User: The target is cellulose synthase from Gammaproteobacteria.

Target sequence: MSNSFGSHLAYFSEQQCGRQWRAFLGALAEELAEQMSDDEIQSFMYVLGRRMGESVQPAEASTLEEMEAAANAIWADWNWGLVRFKDVQTSLEIIHDCAPFRAAFGAAGISWSGALLEGIYSRWFEAFGAGDDLVLRQIEIEEGEVDSYRYRLAHRSLFG

Starting minibinder: KKKKKKNYDFFFGLGDEQYDEALDFLFFFFELFLSVSDDDDVDDDDVEAFSKVFDIMLRVFFFRSRGRDFESEDDLLDYLESRLQ

This is the structural model for those sequences.
Amino acid sequence: MSNSFGSHLAYFSEQQCGRQWRAFLGALAEELAEQMSDDEIQSFMYVLGRRMGESVQPAEASTLEEMEAAANAIWADWNWGLVRFKDVQTSLEIIHDCAPFRAAFGAAGISWSGALLEGIYSRWFEAFGAGDDLVLRQIEIEEGEVDSYRYRLAHRSLFG
Amino acid sequence: KKKKKKNYDFFFGLGDEQYDEALDFLFFFFELFLSVSDDDDVDDDDVEAFSKVFDIMLRVFFFRSRGRDFESEDDLLDYLESRLQ
């Protein structure tokens, strides 16, 4: 396994891709939405995200502040926005802003592209030391937010 | 269930550089799919979803590149398999 898929996605973000690449990704997203259920596409995106997170990992960190900085170094390099970690006692909220997924996949991707980051962050937090009883799940964003994605890392019992 | 007609009737060839990059991307995805399919820790449902995405990606690439190097989707898949060297 190589880092090639993550590198190709980062290439999209740098706008070095021609108009033909955006048309290809848009056509792909529309075809996926017509032939597969949202659940199936989310499963694909999650698995893809986990593979990307395994392939490209933030620098080793001892604290959440250090992990946040290391993750943001990757996002800055890829031009994929930025992330904040918010400790809310029984869980950690992960807030990712300015992601390029709506630009890449269009409206067809709105309902499933967040699963990509779900997979990436799940893999990264496992590497950081999160135990098997901690799960990471996408949660709703605040009204009016665009290109923003939120996740919660918490003990599985807190999700029911 | 009705489908909207796809706008594939006006196939535009990719430029030479973008075509080579897209073909390389398709090959890397093919390698990734094989890796996912061979991973015992990945659920069968997830492998199936990944397989469906690969099939769709192959079809989309073929339609956008028809007339360049491959006469059919099977020809394209044969090329990807031969490239695994």

Reply: All structures and binding outcomes here come from computation rather than measurement.

User: Claim: the binder mutant with E21Y, V53D and R64K binds about as well as the starting design, our initial template. True or false?

Reply: False; it is predicted to bind far worse, so the template stays. The binder's V53, on helix 2, sits against the target's L32, M36 and F44. Binder R64 touches target F24, while E21, on binder helix 1, has no stable partner. The mutant cannot be placed reliably on the target. Burying a charged aspartate among nonpolar side chains is a likely cause, though the three replacements are not tested separately.

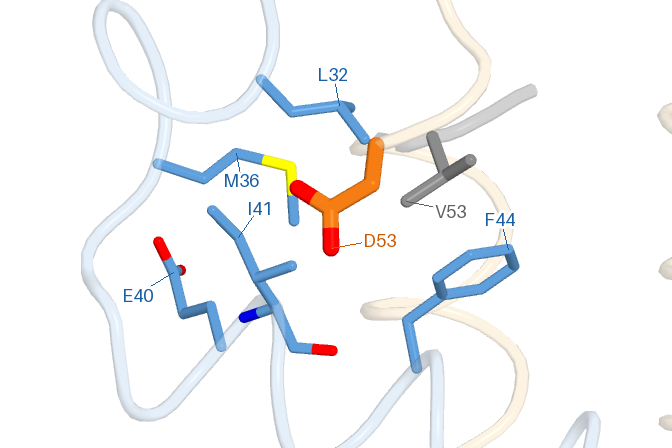
V53D overlaid on the earlier pose, with the old side chain gray, the new one orange, and target residues including L32, M36 and F44 blue. Here and below, any dashes link polar atoms that lie close in one sampled model; a bond that most other predictions lack is treated as absent in the text.

User: Give me a call on K3Q: keep, cut, or indifferent?

Reply: Indifferent; predicted binding is flat, and the template retains K3. Neither lysine nor glutamine at this binder loop position holds on to the target. Elsewhere, binder Q18 reaches target Q20 and binder D46 hydrogen-bonds to target S43, while binder F25 leaves target W21, with no apparent net effect.

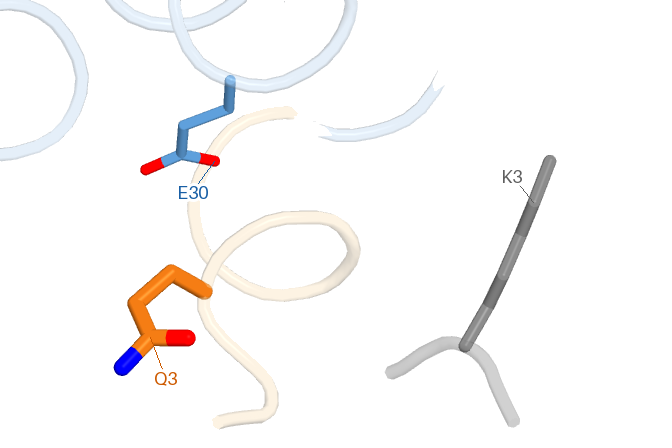
K3Q with target E30, the old binder overlaid on the new pose.

User: Any binding penalty from E31L with F50H?

Reply: Yes, a predicted penalty, so neither is adopted. The binder's E31, on helix 1, makes no lasting contact, but its F50, on helix 2, rests on target F44, V47 and L48. The mutant's placement is uncertain. Histidine is smaller and more polar than phenylalanine and probably suits that greasy patch less well, although E31L may contribute.

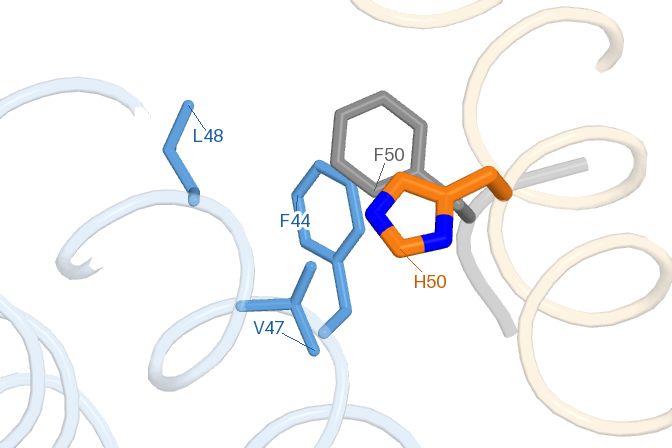
F50H beside target F44, V47 and L48.

User: Claim: the mutant with F11L and F28N binds about as well as the template. True or false?

Reply: False; it is predicted to bind better and becomes the template. Binder loop position 11 has no consistent partner before or after. On helix 1, F28 has none either, and N28 only grazes target H8. Binder R64 gains target A23, while binder L14 loses target Q20. These contacts do not really explain the improvement.

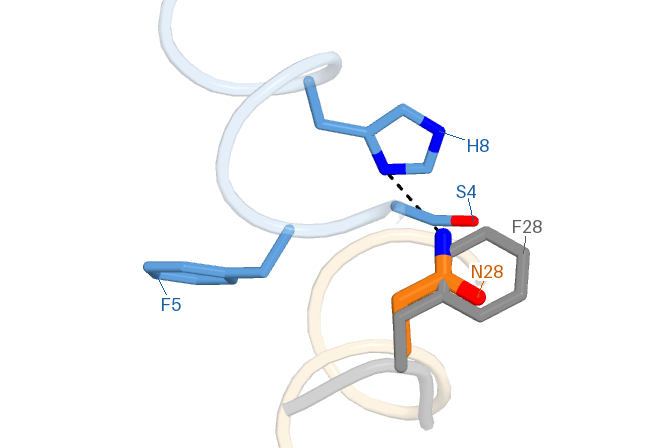
F28N with target S4, F5 and H8.

User: Keep, cut, or indifferent on L32R with F50Y?

Reply: Cut; computed binding worsens sharply, and no dependable pose emerges. Binder L32, on helix 1, lies against target R51, so an arginine there would bring like charges together. Tyrosine at binder position 50 retains the ring but adds a hydroxyl near the target's nonpolar F44, V47 and L48. Either replacement, or both, could be responsible.

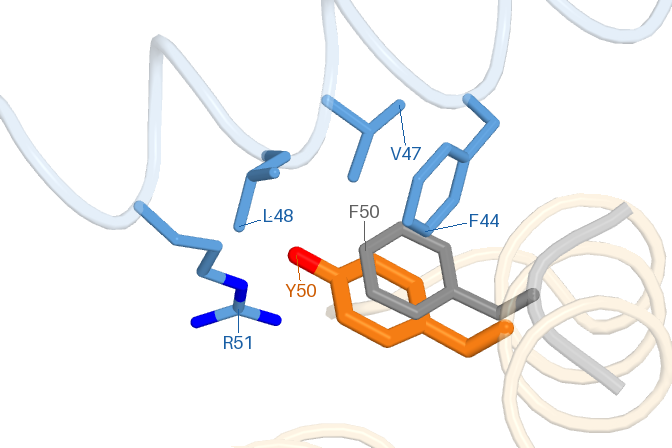
F50Y with target F44, V47, L48 and R51.

User: Do D46N and K52W carry a binding penalty?

Reply: Yes, a large predicted one, and the template stands. On binder helix 2, D46 touches target V47, while K52 lies along target M36 and forms a salt bridge with E40. Tryptophan removes that positive charge and adds a bulky ring, which plausibly hurts. With no trustworthy pose for this double mutant, the role of D46N remains open.

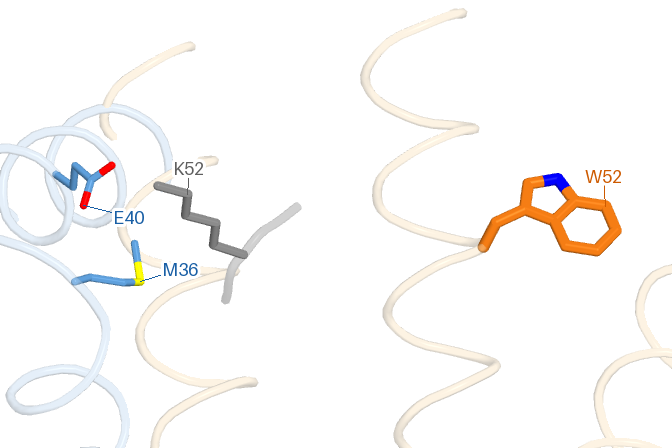
K52W overlaid on the earlier pose, with target M36 and E40.

User: Claim: the I56T mutant and the template bind about equally. True or false?

Reply: False; the mutant is predicted to bind far worse and is dropped. Binder I56, on helix 2, nestles among target E31, L32, Q35 and M36. Threonine is also branched, but smaller and polar, and this replacement alone leaves the binder without a clear docking position. The site appears to need nonpolar bulk, even though some of its neighbors have polar tips.

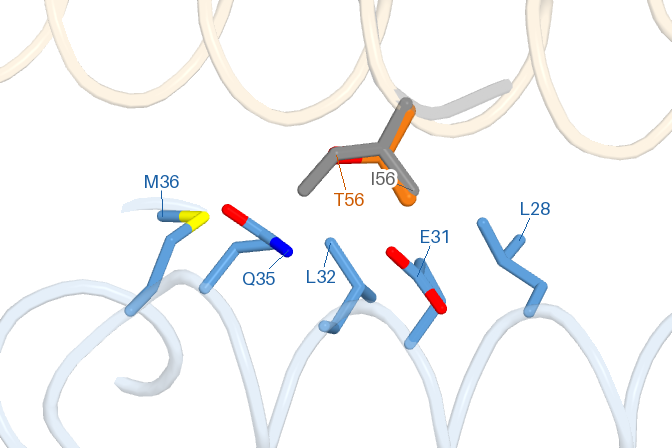
I56T among target L28, E31, L32, Q35 and M36.

User: What is your call on V60I: keep, cut, or indifferent?

Reply: Keep; modelled binding improves, and I60 enters the template. On binder helix 2, valine contacts target F24 and E31, whereas isoleucine contacts F24 and L28. Its extra carbon probably lets it reach further into this hydrophobic surface. Binder Y8 also gains a hydrogen bond to target E31. The improvement comes despite binder I56 losing target M36, and binder R64 losing target A23 and F24.

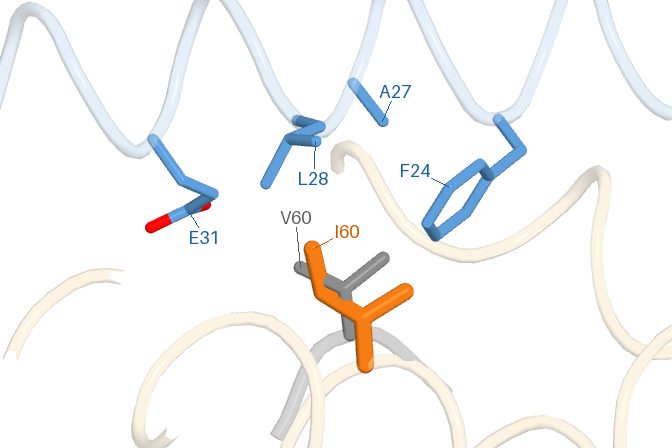
V60I with target F24, A27, L28 and E31.

User: Any binding penalty from A22I with A49L?

Reply: None; the prediction is a bonus, and both join the template. On binder helix 1, A22 only brushes target W21, but I22 meets Q20, W21 and F24. On binder helix 2, A49 touches target F44, while L49 spans M36, E40 and F44. The pose shifts: among other changes, binder I60 gains target A27, and binder K52 loses its salt bridge to target E40. The larger side chains seem to fill space that alanine leaves empty, though neither can take the credit alone.

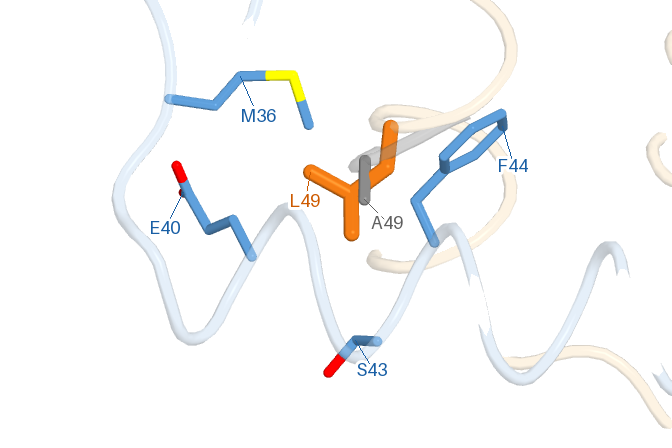
A49L with target M36, E40, S43 and F44.

User: Claim: Q18E with E21N leaves binding about where it is. True or false?

Reply: True; predicted binding is about equal, so the template is unchanged. Both sit on binder helix 1. E18 stays against target C17 and Q20 but lacks the hydrogen bond Q18 makes to the Q20 backbone. Binder E21, which in this template touches and hydrogen-bonds to target W21, becomes an asparagine that hardly reaches it. Those bonds appear to add little.

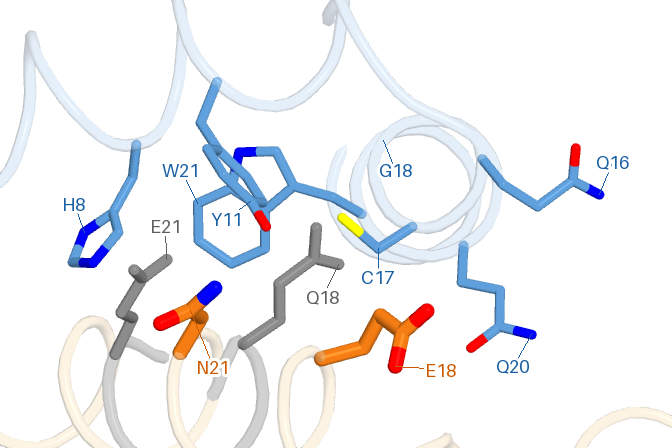
Q18E and E21N with target residues including C17, Q20 and W21.

User: Give me a call on L11I with F50E: keep, cut, or indifferent?

Reply: Cut; binding is expected to be much worse, and the mutant has no convincing pose. The binder's loop residue L11 only skims target Q20, whereas F50E puts a charge where the ring covers target F44, V47 and L48. Histidine, tyrosine and glutamate at position 50 all appear in losing mutants. That suggests a need for a wholly nonpolar side chain, though each comes with another replacement.

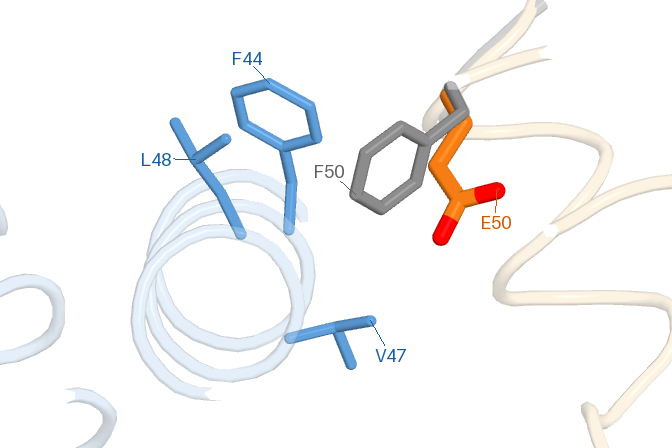
F50E overlaid on the earlier pose, with target F44, V47 and L48.

User: Is there a binding penalty from E21N with D46T?

Reply: None predicted, and no bonus either, so neither is carried forward. Binder N21 again gives up the hydrogen bond to target W21, while binder T46 touches target V47 just as aspartate does. New hydrogen bonds link binder G15 to target Q20 and binder Q18 to target W21, perhaps compensating. Position 46 does not seem to require a negative charge.

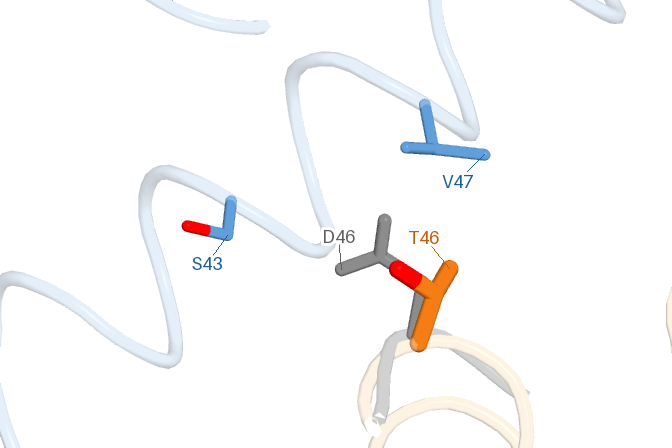
D46T beside target S43 and V47.

User: Claim: the mutant with Y8R, Q18E and K52R matches the template in binding. True or false?

Reply: False; it is computed to bind better and becomes the template. Binder K52 only leans on target M36, but R52 restores the salt bridge to target E40 and hydrogen-bonds to the backbone of Q35. Arginine's broad charged tip suits such double duty. Binder loop position 8 has no stable contact either way, and binder E18 keeps touching target Q20 while losing the hydrogen bond and C17. Binder L14 also gains target Q20, and binder I60 gains target E31. K52R is a plausible contributor, but it is not isolated.

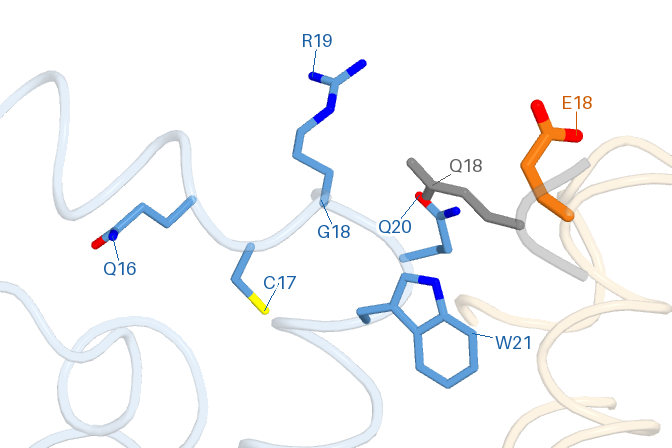
Q18E with target residues including C17, Q20 and W21.

User: Keep, cut, or indifferent on F25R, L49Q and R52K together?

Reply: Cut; predicted binding falls steeply, with no reliable placement. Binder F25, on helix 1, covers target W21, F24 and L25, and binder L49 covers target M36, E40, S43 and F44. The replacements bring charge or polarity to both patches, while R52K removes the arginine linking target Q35 and E40. Any of these could contribute.

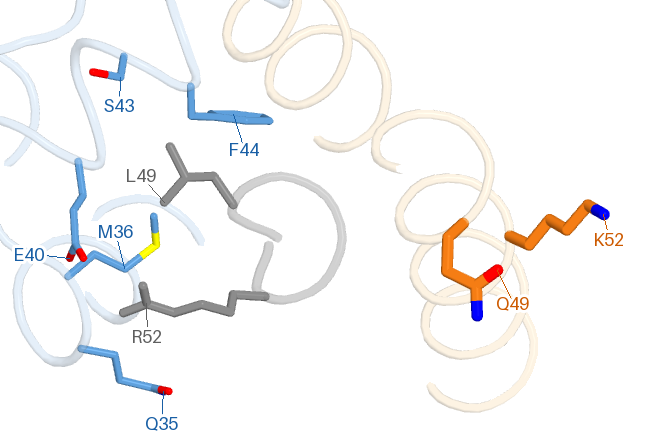
L49Q and R52K overlaid on the earlier pose, with target Q35, M36, E40, S43 and F44.

User: Any binding penalty from E21R, M57L and R64K?

Reply: Yes, a heavy one in the prediction, so the template holds. Binder position 21 trades a hydrogen bond to target Q20 for a faint touch on W21, and binder I22 loses Q20 too. On binder helix 2, L57 contacts target F24 and L28 as methionine does, and position 64 swaps marginal contact with target A27 for Q20. These modest changes do not account for so large a drop.

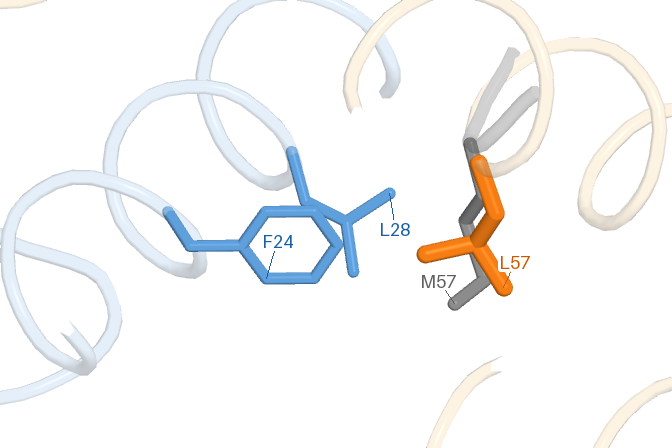
M57L beside target F24 and L28.

User: Claim: the mutant with D39N and R64L binds about as well as the template. True or false?

Reply: False; it is predicted to bind worse and is set aside. The binder's loop residue D39 forms a salt bridge with target R51, which neutral N39 scarcely touches. Binder L64 settles against target F24, where R64 only grazes A27. The lost charge pair probably outweighs the added nonpolar contact.

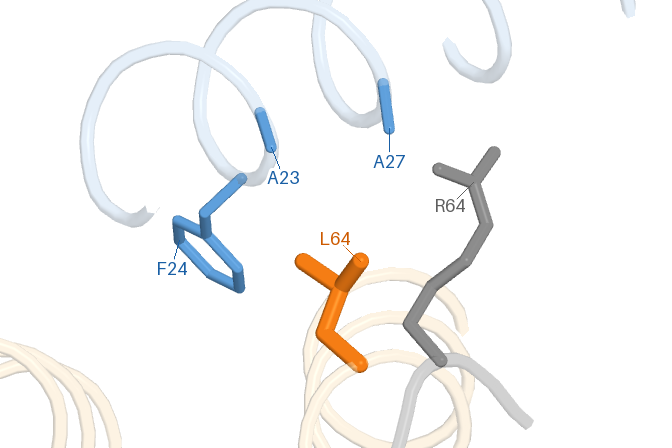
R64L with target A23, F24 and A27.

User: Your call on I22R: keep, cut, or indifferent?

Reply: Cut; modelled binding is far worse. Binder I22 fits against target Q20, W21 and F24, and arginine alone is enough to leave the pose unresolved. A long, charged side chain likely fits poorly against these aromatic rings, which accommodate both alanine and isoleucine.

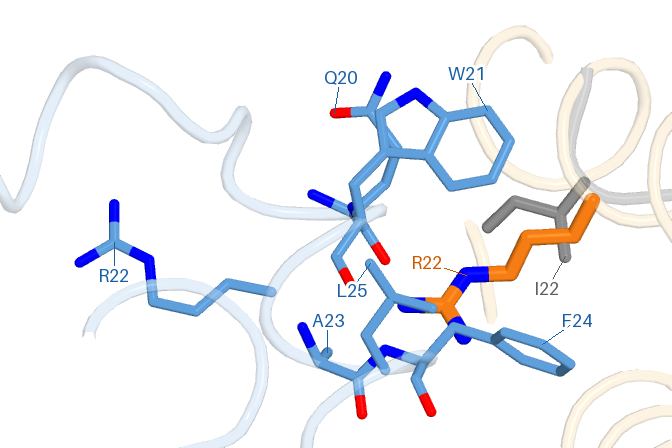
I22R overlaid on the earlier pose, with target residues including Q20, W21 and F24.

User: Which design comes out best overall?

Reply: It is the template carrying Y8R, F11L, Q18E, A22I, F28N, A49L, K52R and V60I. It is predicted to bind far better than the start, with a confidently modelled interface.

Final sequence: KKKKKKNRDFLFGLGDEEYDEILDFLFNFFELFLSVSDDDDVDDDDVELFSRVFDIMLRIFFFRSRGRDFESEDDLLDYLESRLQ

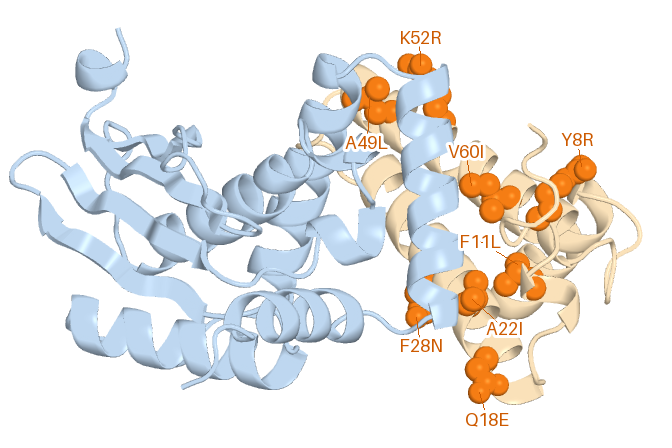
The whole final complex, with the target pale blue, the binder pale orange, and side chains that differ from the start as orange spheres.

User: What does this target want from a binder?

Reply: The predictions favor two helices presenting a broad nonpolar face. On binder helix 1, I22 and F25 cover the area around target W21 and F24, and F29 meets target F44. On binder helix 2, L49, F50 and V53 surround target F44, I56 lies against target E31 and Q35, and M57 and I60 cover target F24 and L28. Larger aliphatic side chains are favored at binder position 60 and, as a pair, at 22 and 49, while 50 is best left as phenylalanine.

Around that face, the predictions favor complementary charges: binder D39 for target R51, and binder R52 for target E40. Binder positions 3, 18, 21 and 46 tolerate some polar replacements.

They argue against arginine at binder position 22 and threonine at 56, each damaging alone. With less certainty, because the replacements come in groups, they also disfavor added polarity or charge at binder positions 25, 49, 50 and 53, a positive charge facing target R51, and removing the charge at binder position 39 or 52.